The target was a cupin 2 conserved barrel domain protein from Desulfarculaceae. The binding site ran across several of its strands, the neighbouring loops and a few helical residues, and the binder was a nanobody (VHH) of 122 residues.

Target sequence: MVKTIFDLVGRAAREGGETVLGLKDLDTHACYMLYGVLQPGEPPRLLKPGVGHEEIICVVAGSLELEHDGQKLVLQAGQAVHLVGEETWRASAPGPLEARYVAAGGHGQGGHGHGHHGHDDHDHHDH

Starting binder: EVQLVESGGGLVQPGRSLTLSCAASGFTISDYISGWYRQAPGKQRELVAAINDDTIFYADSVKGRFTISRDNAKNSIYLQMNSLRPEDTALYYCALRTPGESGDYSITNFYWGQGTQVTVSS

Predicted starting complex, target first:
Amino acid sequence: MVKTIFDLVGRAAREGGETVLGLKDLDTHACYMLYGVLQPGEPPRLLKPGVGHEEIICVVAGSLELEHDGQKLVLQAGQAVHLVGEETWRASAPGPLEARYVAAGGHGQGGHGHGHHGHDDHDHHDH
Amino acid sequence: EVQLVESGGGLVQPGRSLTLSCAASGFTISDYISGWYRQAPGKQRELVAAINDDTIFYADSVKGRFTISRDNAKNSIYLQMNSLRPEDTALYYCALRTPGESGDYSITNFYWGQGTQVTVSS
């Protein structure tokens, strides 16, 4: 049995501080994972599972601040939150260290068990 | 459809200045996070500076020496590099980060230029 080991740290660096391990790498719609690194003071990123998806964001190093409509959550290493569908959170590193996070997700309960019959899945530009 | 073209690199002596330019086509840069990255031989690519409407970021190694700016009318992004040092030697890339959705599998929509070489040596 041969398993592929993915270098998410290196990929994230080449891809501007965030990378996605998903359909292109895994040939499955069942799950995806992203790995991200944010520097203190960097413009906030949008973290959004998307329609029909849910994800868990877990901080693996530093601290991550999530903001939505004035609500702020600050996650320390080892803490996680659950995001659903079109929830959109602005993620930033409050500092002083860079924030490293993973987000793992897949289809949610509101996803279409049969709805994928007419949908394209494609390389980073669905449909 | 999207193209980023860097220019302005070259060979310079320590203490001198260079201005890098990045011309974008195919979209409006004000809707994106604009960034400059660099990669020195044997090193990973690193974020040097980033700008959007609300925020300007600089890596600690360049604060006070480099200035990022953009000109929405010319759809261009600039990096003014002053007081250059040998350790600034690198291939410099312009990048735009698009917003995306995690479940879209295209969330890593960075658009990259080809890079422009900056060499600082005495």

In the starting complex, the binder's CDR1 and CDR2 gathered around the target loop bearing Pro43. CDR3 reached the target's Glu18, Tyr32 and Lys48, while framework residues lay against target Gly16. Numbering is sequential along each chain and follows no antibody scheme.

All structures and binding outcomes here were computed, and none was measured. Each mutant was built on and compared with the parent sequence, meaning the best design up to that point.

## Phenylalanine in place of Asn109

Asn109, in the binder's CDR3, had no consistent contact with the target. In the model, phenylalanine here appeared to leave the binder worse at binding. The mutant could not be placed reliably on the target, so no contacts explained the loss, and asparagine stayed.

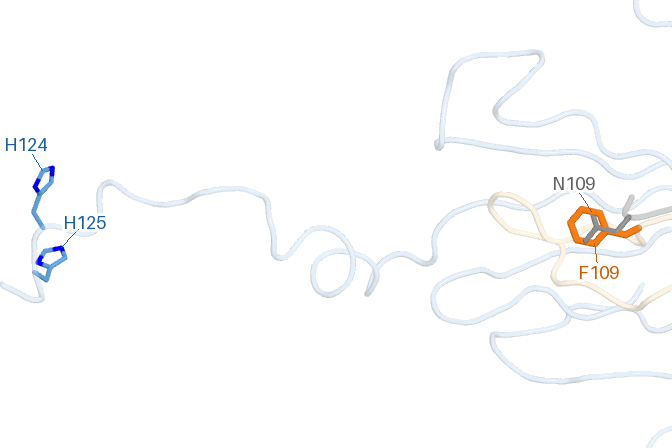
Phenylalanine (orange) in place of binder Asn109 (gray), with target His124 and His125 in blue. These views use one predicted model apiece and draw its polar contacts as dashes; some don't hold up in repeat predictions, and the text doesn't count them.

## Arginine in place of Asn52

Asn52 of CDR2 rested against the target's Pro43. Swapping in arginine was predicted to give about as good a binder, and the parent sequence was retained. The pose shifted, with arginine still touching Pro43 but also lying near the target's Arg90. Any benefit from the longer side chain may have been offset by repulsion between the positive charges.

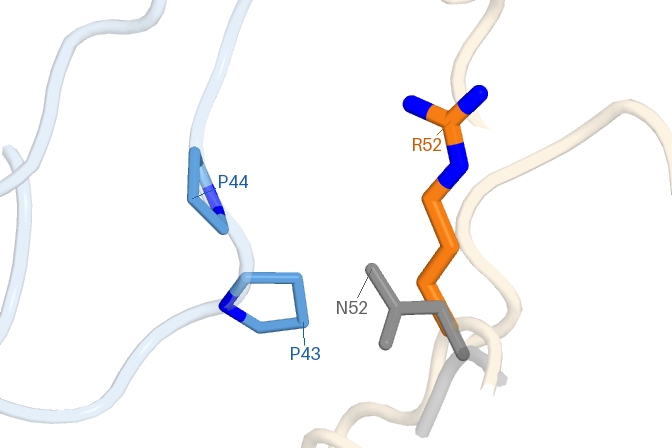
Arginine in place of binder Asn52, beside target Pro43 and Pro44.

## Threonine in place of Gly100

Gly100 of CDR3 only grazed the target's Leu46. With threonine there, predicted binding was better, and the mutation was carried forward.

Thr100 hydrogen-bonded to target Glu18, packed against Glu18 and Leu47, and paired its backbone with those of target Leu46 and Lys48. Threonine favors extended conformations, so it probably helped the loop lie along the target like an extra strand. This apparently outweighed losing the contact of binder Phe57 with target Pro40 and the salt bridge from binder Glu101 to target Lys48.

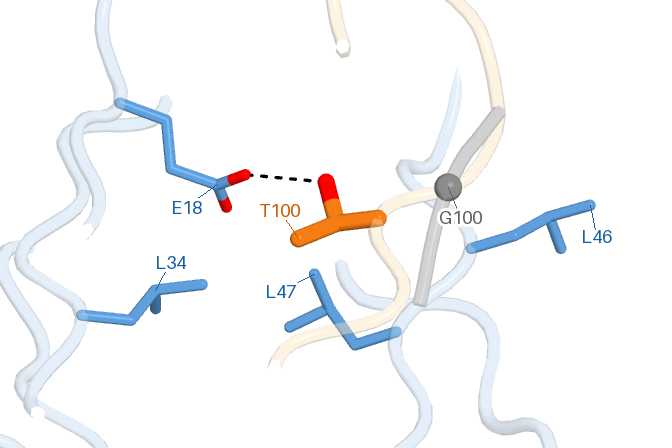
Threonine in place of binder Gly100, with target Glu18, Leu34, Leu46 and Leu47.

## Glutamate in place of Arg97

Arg97 of CDR3 formed a salt bridge with the target's Glu18 and lay against target Arg45 despite their like charges. Compared with the parent sequence, the computed outcome for glutamate was strongly negative for binding, and the mutant was dropped. No dependable pose emerged. A negative charge might have suited Arg45, but it probably turned the attraction to Glu18 into repulsion.

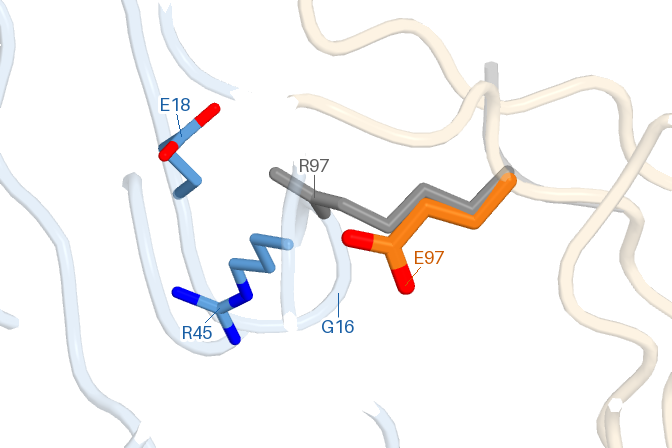
Glutamate in place of binder Arg97, laid onto the parent's pose, with target Gly16, Glu18 and Arg45.

## Valine in place of Thr55

Thr55 of CDR2 sat against the target's Pro43. In the valine mutant, predicted recognition of the target improved, making it the new parent sequence.

Valine kept the contact while exchanging a hydroxyl for a methyl group, which plausibly suited the nonpolar proline ring. Elsewhere, binder Arg97 gained a hydrogen bond to the backbone of target Gly16, and binder Glu101 recovered its salt bridge with target Lys48.

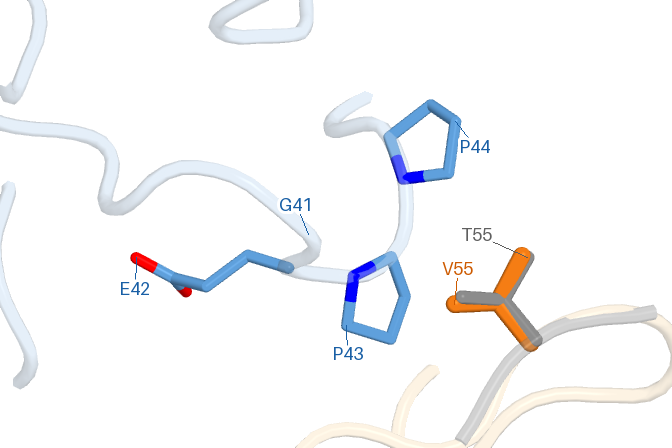
Valine in place of binder Thr55, with target Gly41, Glu42, Pro43 and Pro44.

## Histidine in place of Ser106

Ser106 of CDR3 made no lasting contact with the target. As modelled, histidine appeared to leave the binder far worse at binding, so serine was kept. Histidine brushed target Lys24, and binder Arg97 lost its hydrogen bond to target Gly16. These small changes hardly explained so large a loss, although the bulkier ring may have disturbed the loop's shape.

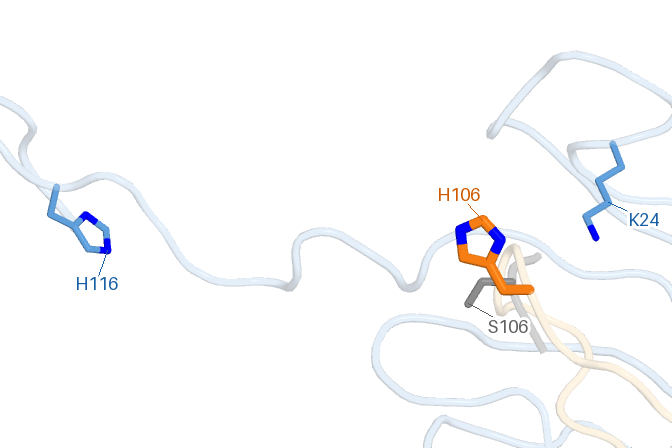
Histidine in place of binder Ser106, with target Lys24 and His116.

## Tyrosine in place of Phe57

Phe57 of CDR2 lay across the target's Gln39, Gly41 and Glu42. Swapping in tyrosine was predicted to give a weaker binder, and the mutation was not adopted. The ring touched the same residues, and its added hydroxyl gained no hydrogen bond with the target. The contacts offered no clear cause for the decline.

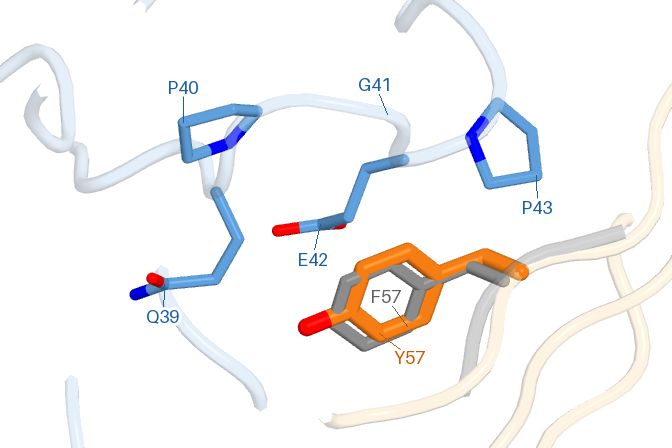
Tyrosine in place of binder Phe57, along the target stretch from Gln39 to Pro43.

## Valine in place of Ile33

Ile33 of CDR1 packed against the target's Pro43. With valine, computed binding was worse, and isoleucine remained. Valine still reached the proline, but being one carbon smaller it probably filled the space beside the ring less snugly.

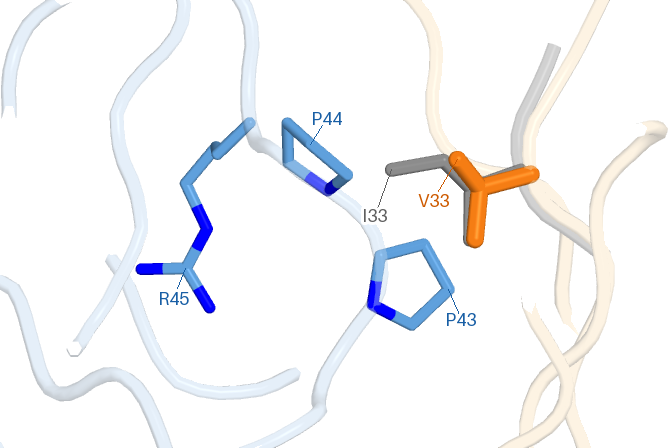
Valine in place of binder Ile33, with target Pro43, Pro44 and Arg45.

## Valine in place of Asn52

The binder's Asn52 still touched target Pro43. Against the parent sequence, valine had a strongly negative computed effect on binding and was discarded. The mutant had no trustworthy pose. Since the larger arginine had been tolerated, size alone was an unlikely cause. Valine may have fitted poorly because it branches next to the backbone or because it lacks a polar group.

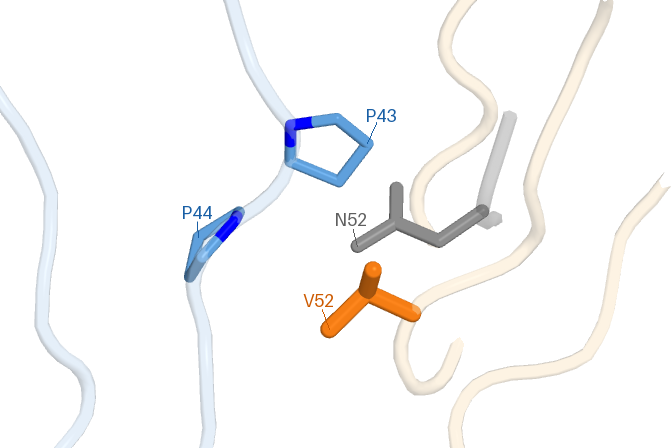
Valine in place of binder Asn52, with target Pro43 and Pro44.

## Isoleucine in place of Gly103

Gly103 of CDR3 used its backbone to hydrogen-bond with target His53 and with the backbone of target Pro49. In the isoleucine mutant, predicted recognition was far poorer than in the parent sequence, which was retained.

Isoleucine pressed against target Tyr32 and His53, and the binder shifted. Binder Pro99 gained a backbone hydrogen bond with target Leu46, but binder Arg97 lost its packing against target Arg45. Target Glu18 lost its bonds to binder Arg97 and Thr100 and met the like-charged binder Glu101 instead. Making room for a side chain probably pushed CDR3 out of alignment.

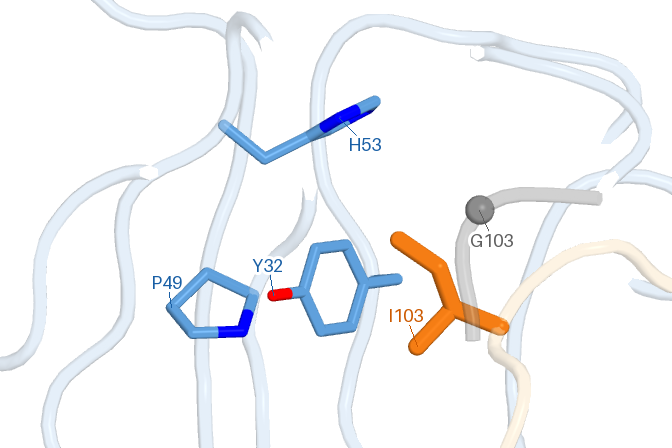
Isoleucine in place of binder Gly103, with the parent laid onto the new pose beside target Tyr32, Pro49 and His53.

## Isoleucine in place of Asn52

This mutant put isoleucine where the binder's Asn52 met target Pro43. In the model, it appeared to bind far worse, and it was set aside. As with valine, no reliable pose was found. Both side chains are nonpolar and branched at the beta carbon, so the results suggested a shared cause without separating shape from polarity.

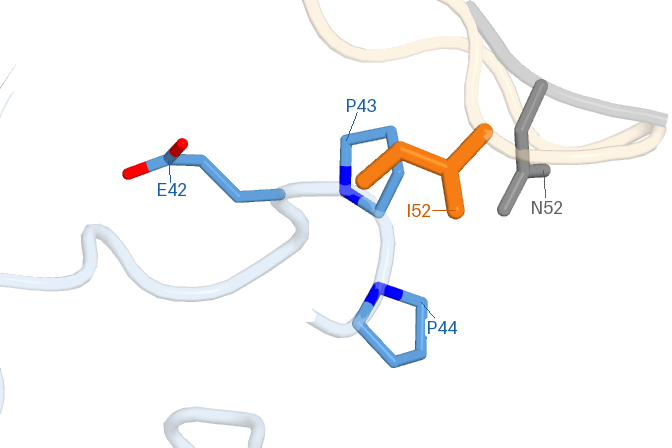
Isoleucine in place of binder Asn52, laid onto the parent's pose, with target Glu42, Pro43 and Pro44.

## Aspartates in place of Glu101 and Gly103

In CDR3, Glu101 formed a salt bridge with target Lys48, touched target Gly50 and lay near target Glu86, while Gly103 hydrogen-bonded to target Pro49 and His53. Swapping in aspartate at both positions was predicted to give a much weaker binder, and neither mutation was kept.

The complex could not be modelled with confidence. A shorter acid at 101 may have reached Lys48 poorly, and a side chain at 103 may have crowded the loop, but their effects could not be separated.

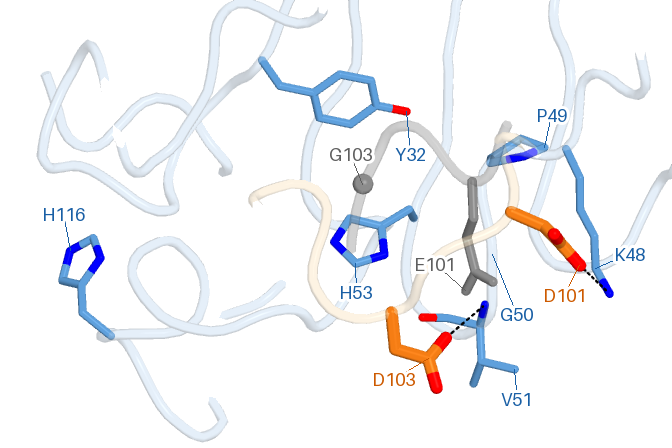
Aspartates in place of binder Glu101 and Gly103, with target Tyr32, Lys48, Pro49, Gly50 and His53.

## Glycines in place of Thr98 and Ile107

Neither Thr98 nor Ile107, both in CDR3, touched the target consistently. With glycine at both positions, predicted binding was better, and the double mutant became the parent sequence. The glycines made no regular contacts either, so the gain was presumably indirect, perhaps from letting the loop settle with less strain. Neither mutation was tested alone.

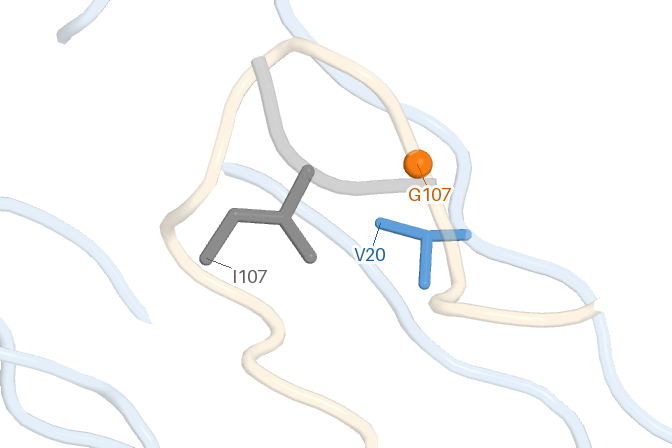
Glycine in place of binder Ile107, with the parent laid onto the new pose and target Val20 shown.

## Threonine in place of Ile33

The binder's Ile33 offered a nonpolar surface to target Pro43. Relative to the parent sequence, the computed outcome for threonine was negative for binding, so isoleucine stayed.

Threonine still touched Pro43, but binder Asn52 lost that contact, binder Phe57 parted from target Gln39, and binder Arg97 lost its salt bridge with target Glu18. Together with the valine result, this suggested that the position needed isoleucine's full nonpolar bulk.

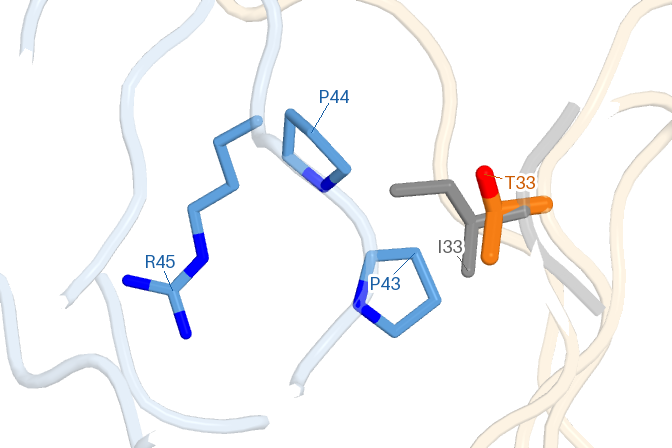
Threonine in place of binder Ile33, with target Pro43, Pro44 and Arg45.

## Leucine in place of Phe110

Phe110 of CDR3 leaned on the target's Glu15 and Gly16. In the leucine mutant, modelled recognition improved over the parent sequence, and the mutation was carried forward.

Leucine only skimmed those residues, and binder Ser102 lost its hydrogen bond to target Glu55, so the contacts did not account for the gain. The smaller side chain may have let the surrounding interface seat more easily.

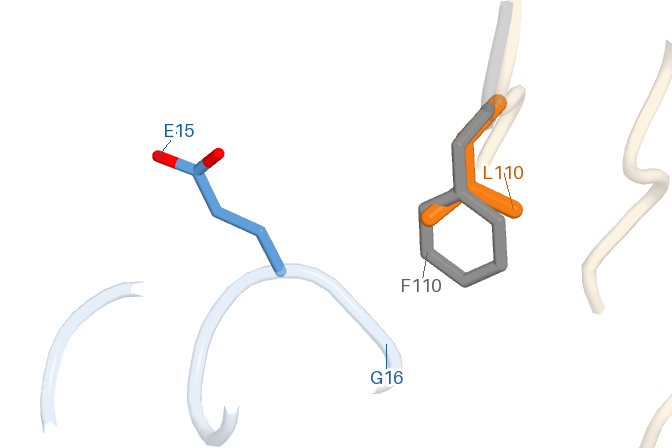
Leucine in place of binder Phe110, with target Glu15 and Gly16.

## Methionine in place of Ala50

Ala50 of CDR2 was tucked against the target's Pro43. In the model, methionine appeared to leave the binder worse at binding, and alanine was kept. Methionine reached target Glu42 as well as Pro43, and binder Ser102 regained its hydrogen bond to target Glu55. Despite these added contacts, the long side chain may have crowded a space suited to a methyl group.

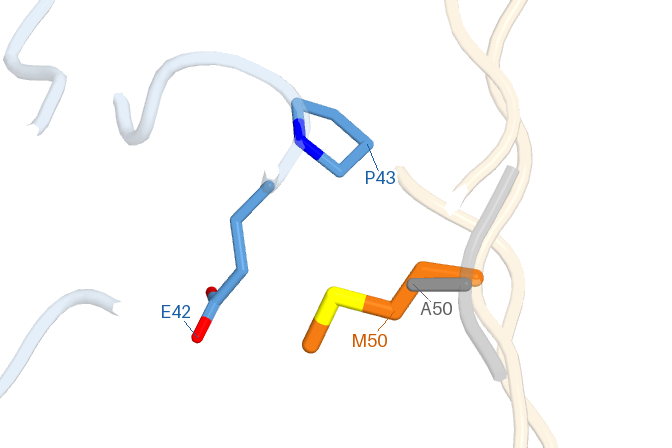
Methionine in place of binder Ala50, with target Glu42 and Pro43.

## Alanine in place of Pro99

Pro99 of CDR3 rested on the target's Leu46. Swapping in alanine was expected to leave a roughly equal binder, and the parent sequence stood. Alanine made the same contact, suggesting that a small nonpolar side chain sufficed without proline's rigid ring.

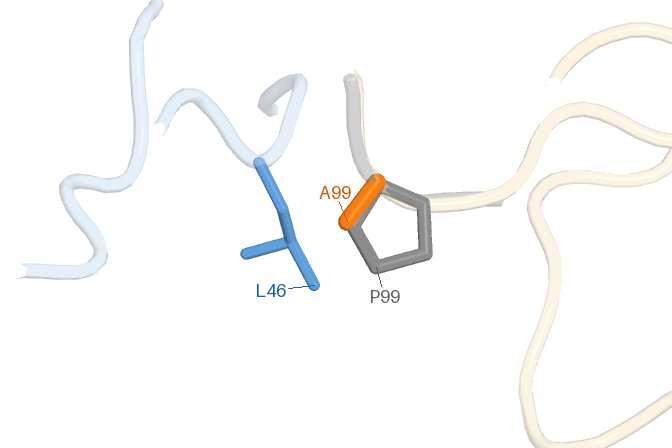
Alanine in place of binder Pro99, beside target Leu46.

## Tyrosine in place of Phe57 in a later parent

The binder's Phe57 still covered target Gln39, Gly41 and Glu42, now in a parent sequence carrying Gly98, Gly107 and Leu110. With tyrosine, predicted binding was essentially unaffected, and phenylalanine was retained. Tyrosine again touched the same residues. Its hydroxyl seemed to offer no advantage in either background, and the contacts did not show why it had been costly only in the earlier one.

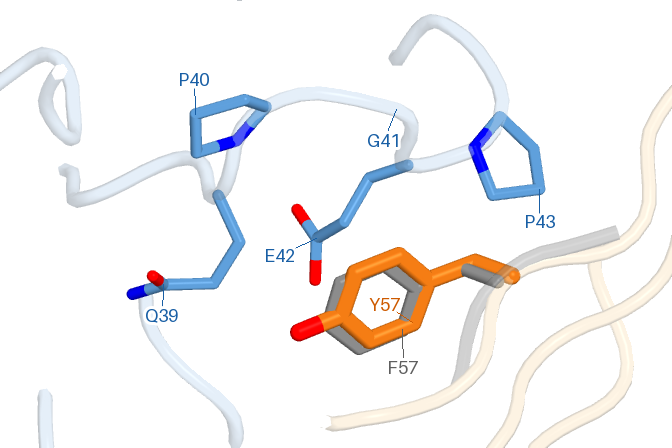
Tyrosine in place of binder Phe57, with target Gln39, Pro40, Gly41, Glu42 and Pro43.

## The best design and what the target favored

The best design overall was the mutant that introduced leucine in place of Phe110. It also carried valine in place of Thr55, threonine in place of Gly100, and glycines in place of Thr98 and Ile107. It was predicted to bind far better than the starting binder, with a confidently modelled interface.

Final binder: EVQLVESGGGLVQPGRSLTLSCAASGFTISDYISGWYRQAPGKQRELVAAINDDVIFYADSVKGRFTISRDNAKNSIYLQMNSLRPEDTALYYCALRGPTESGDYSGTNLYWGQGTQVTVSS

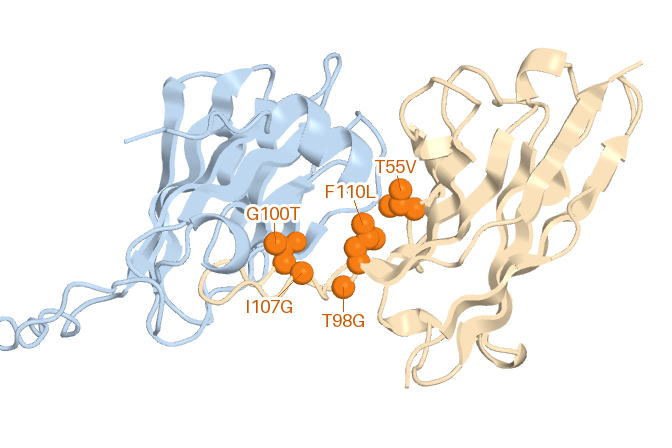
The whole final complex, with the target in pale blue, the binder in pale orange and the side chains that differ from the start as orange spheres.

Around the target's Pro43, the predictions favored a closely fitted, mostly nonpolar binder surface, with isoleucine at 33, a small alanine at 50 and valine at 55. Phenylalanine at 57 covered the adjoining stretch of that loop. Position 52 was the polar exception, accepting asparagine or arginine.

In CDR3, they favored a positive arginine at 97 and a hydrogen-bonding threonine at 100, both facing target Glu18. Binder Thr100, Ser102 and Gly103 paired backbone to backbone with the target between Leu46 and Pro49, and binder Glu101 complemented target Lys48. Leucine was preferred to phenylalanine at 110, and the glycines at 98 and 107 were favored as a pair.

The predictions argued against reversing the binder's charge at 97, shrinking the side chain at 33, placing a beta-branched nonpolar residue at 52, or adding bulk at 50, 103, 106 or 109. Overall, they favored keeping the fit around target Pro43 and the bonds to target Glu18 over simply adding contacts.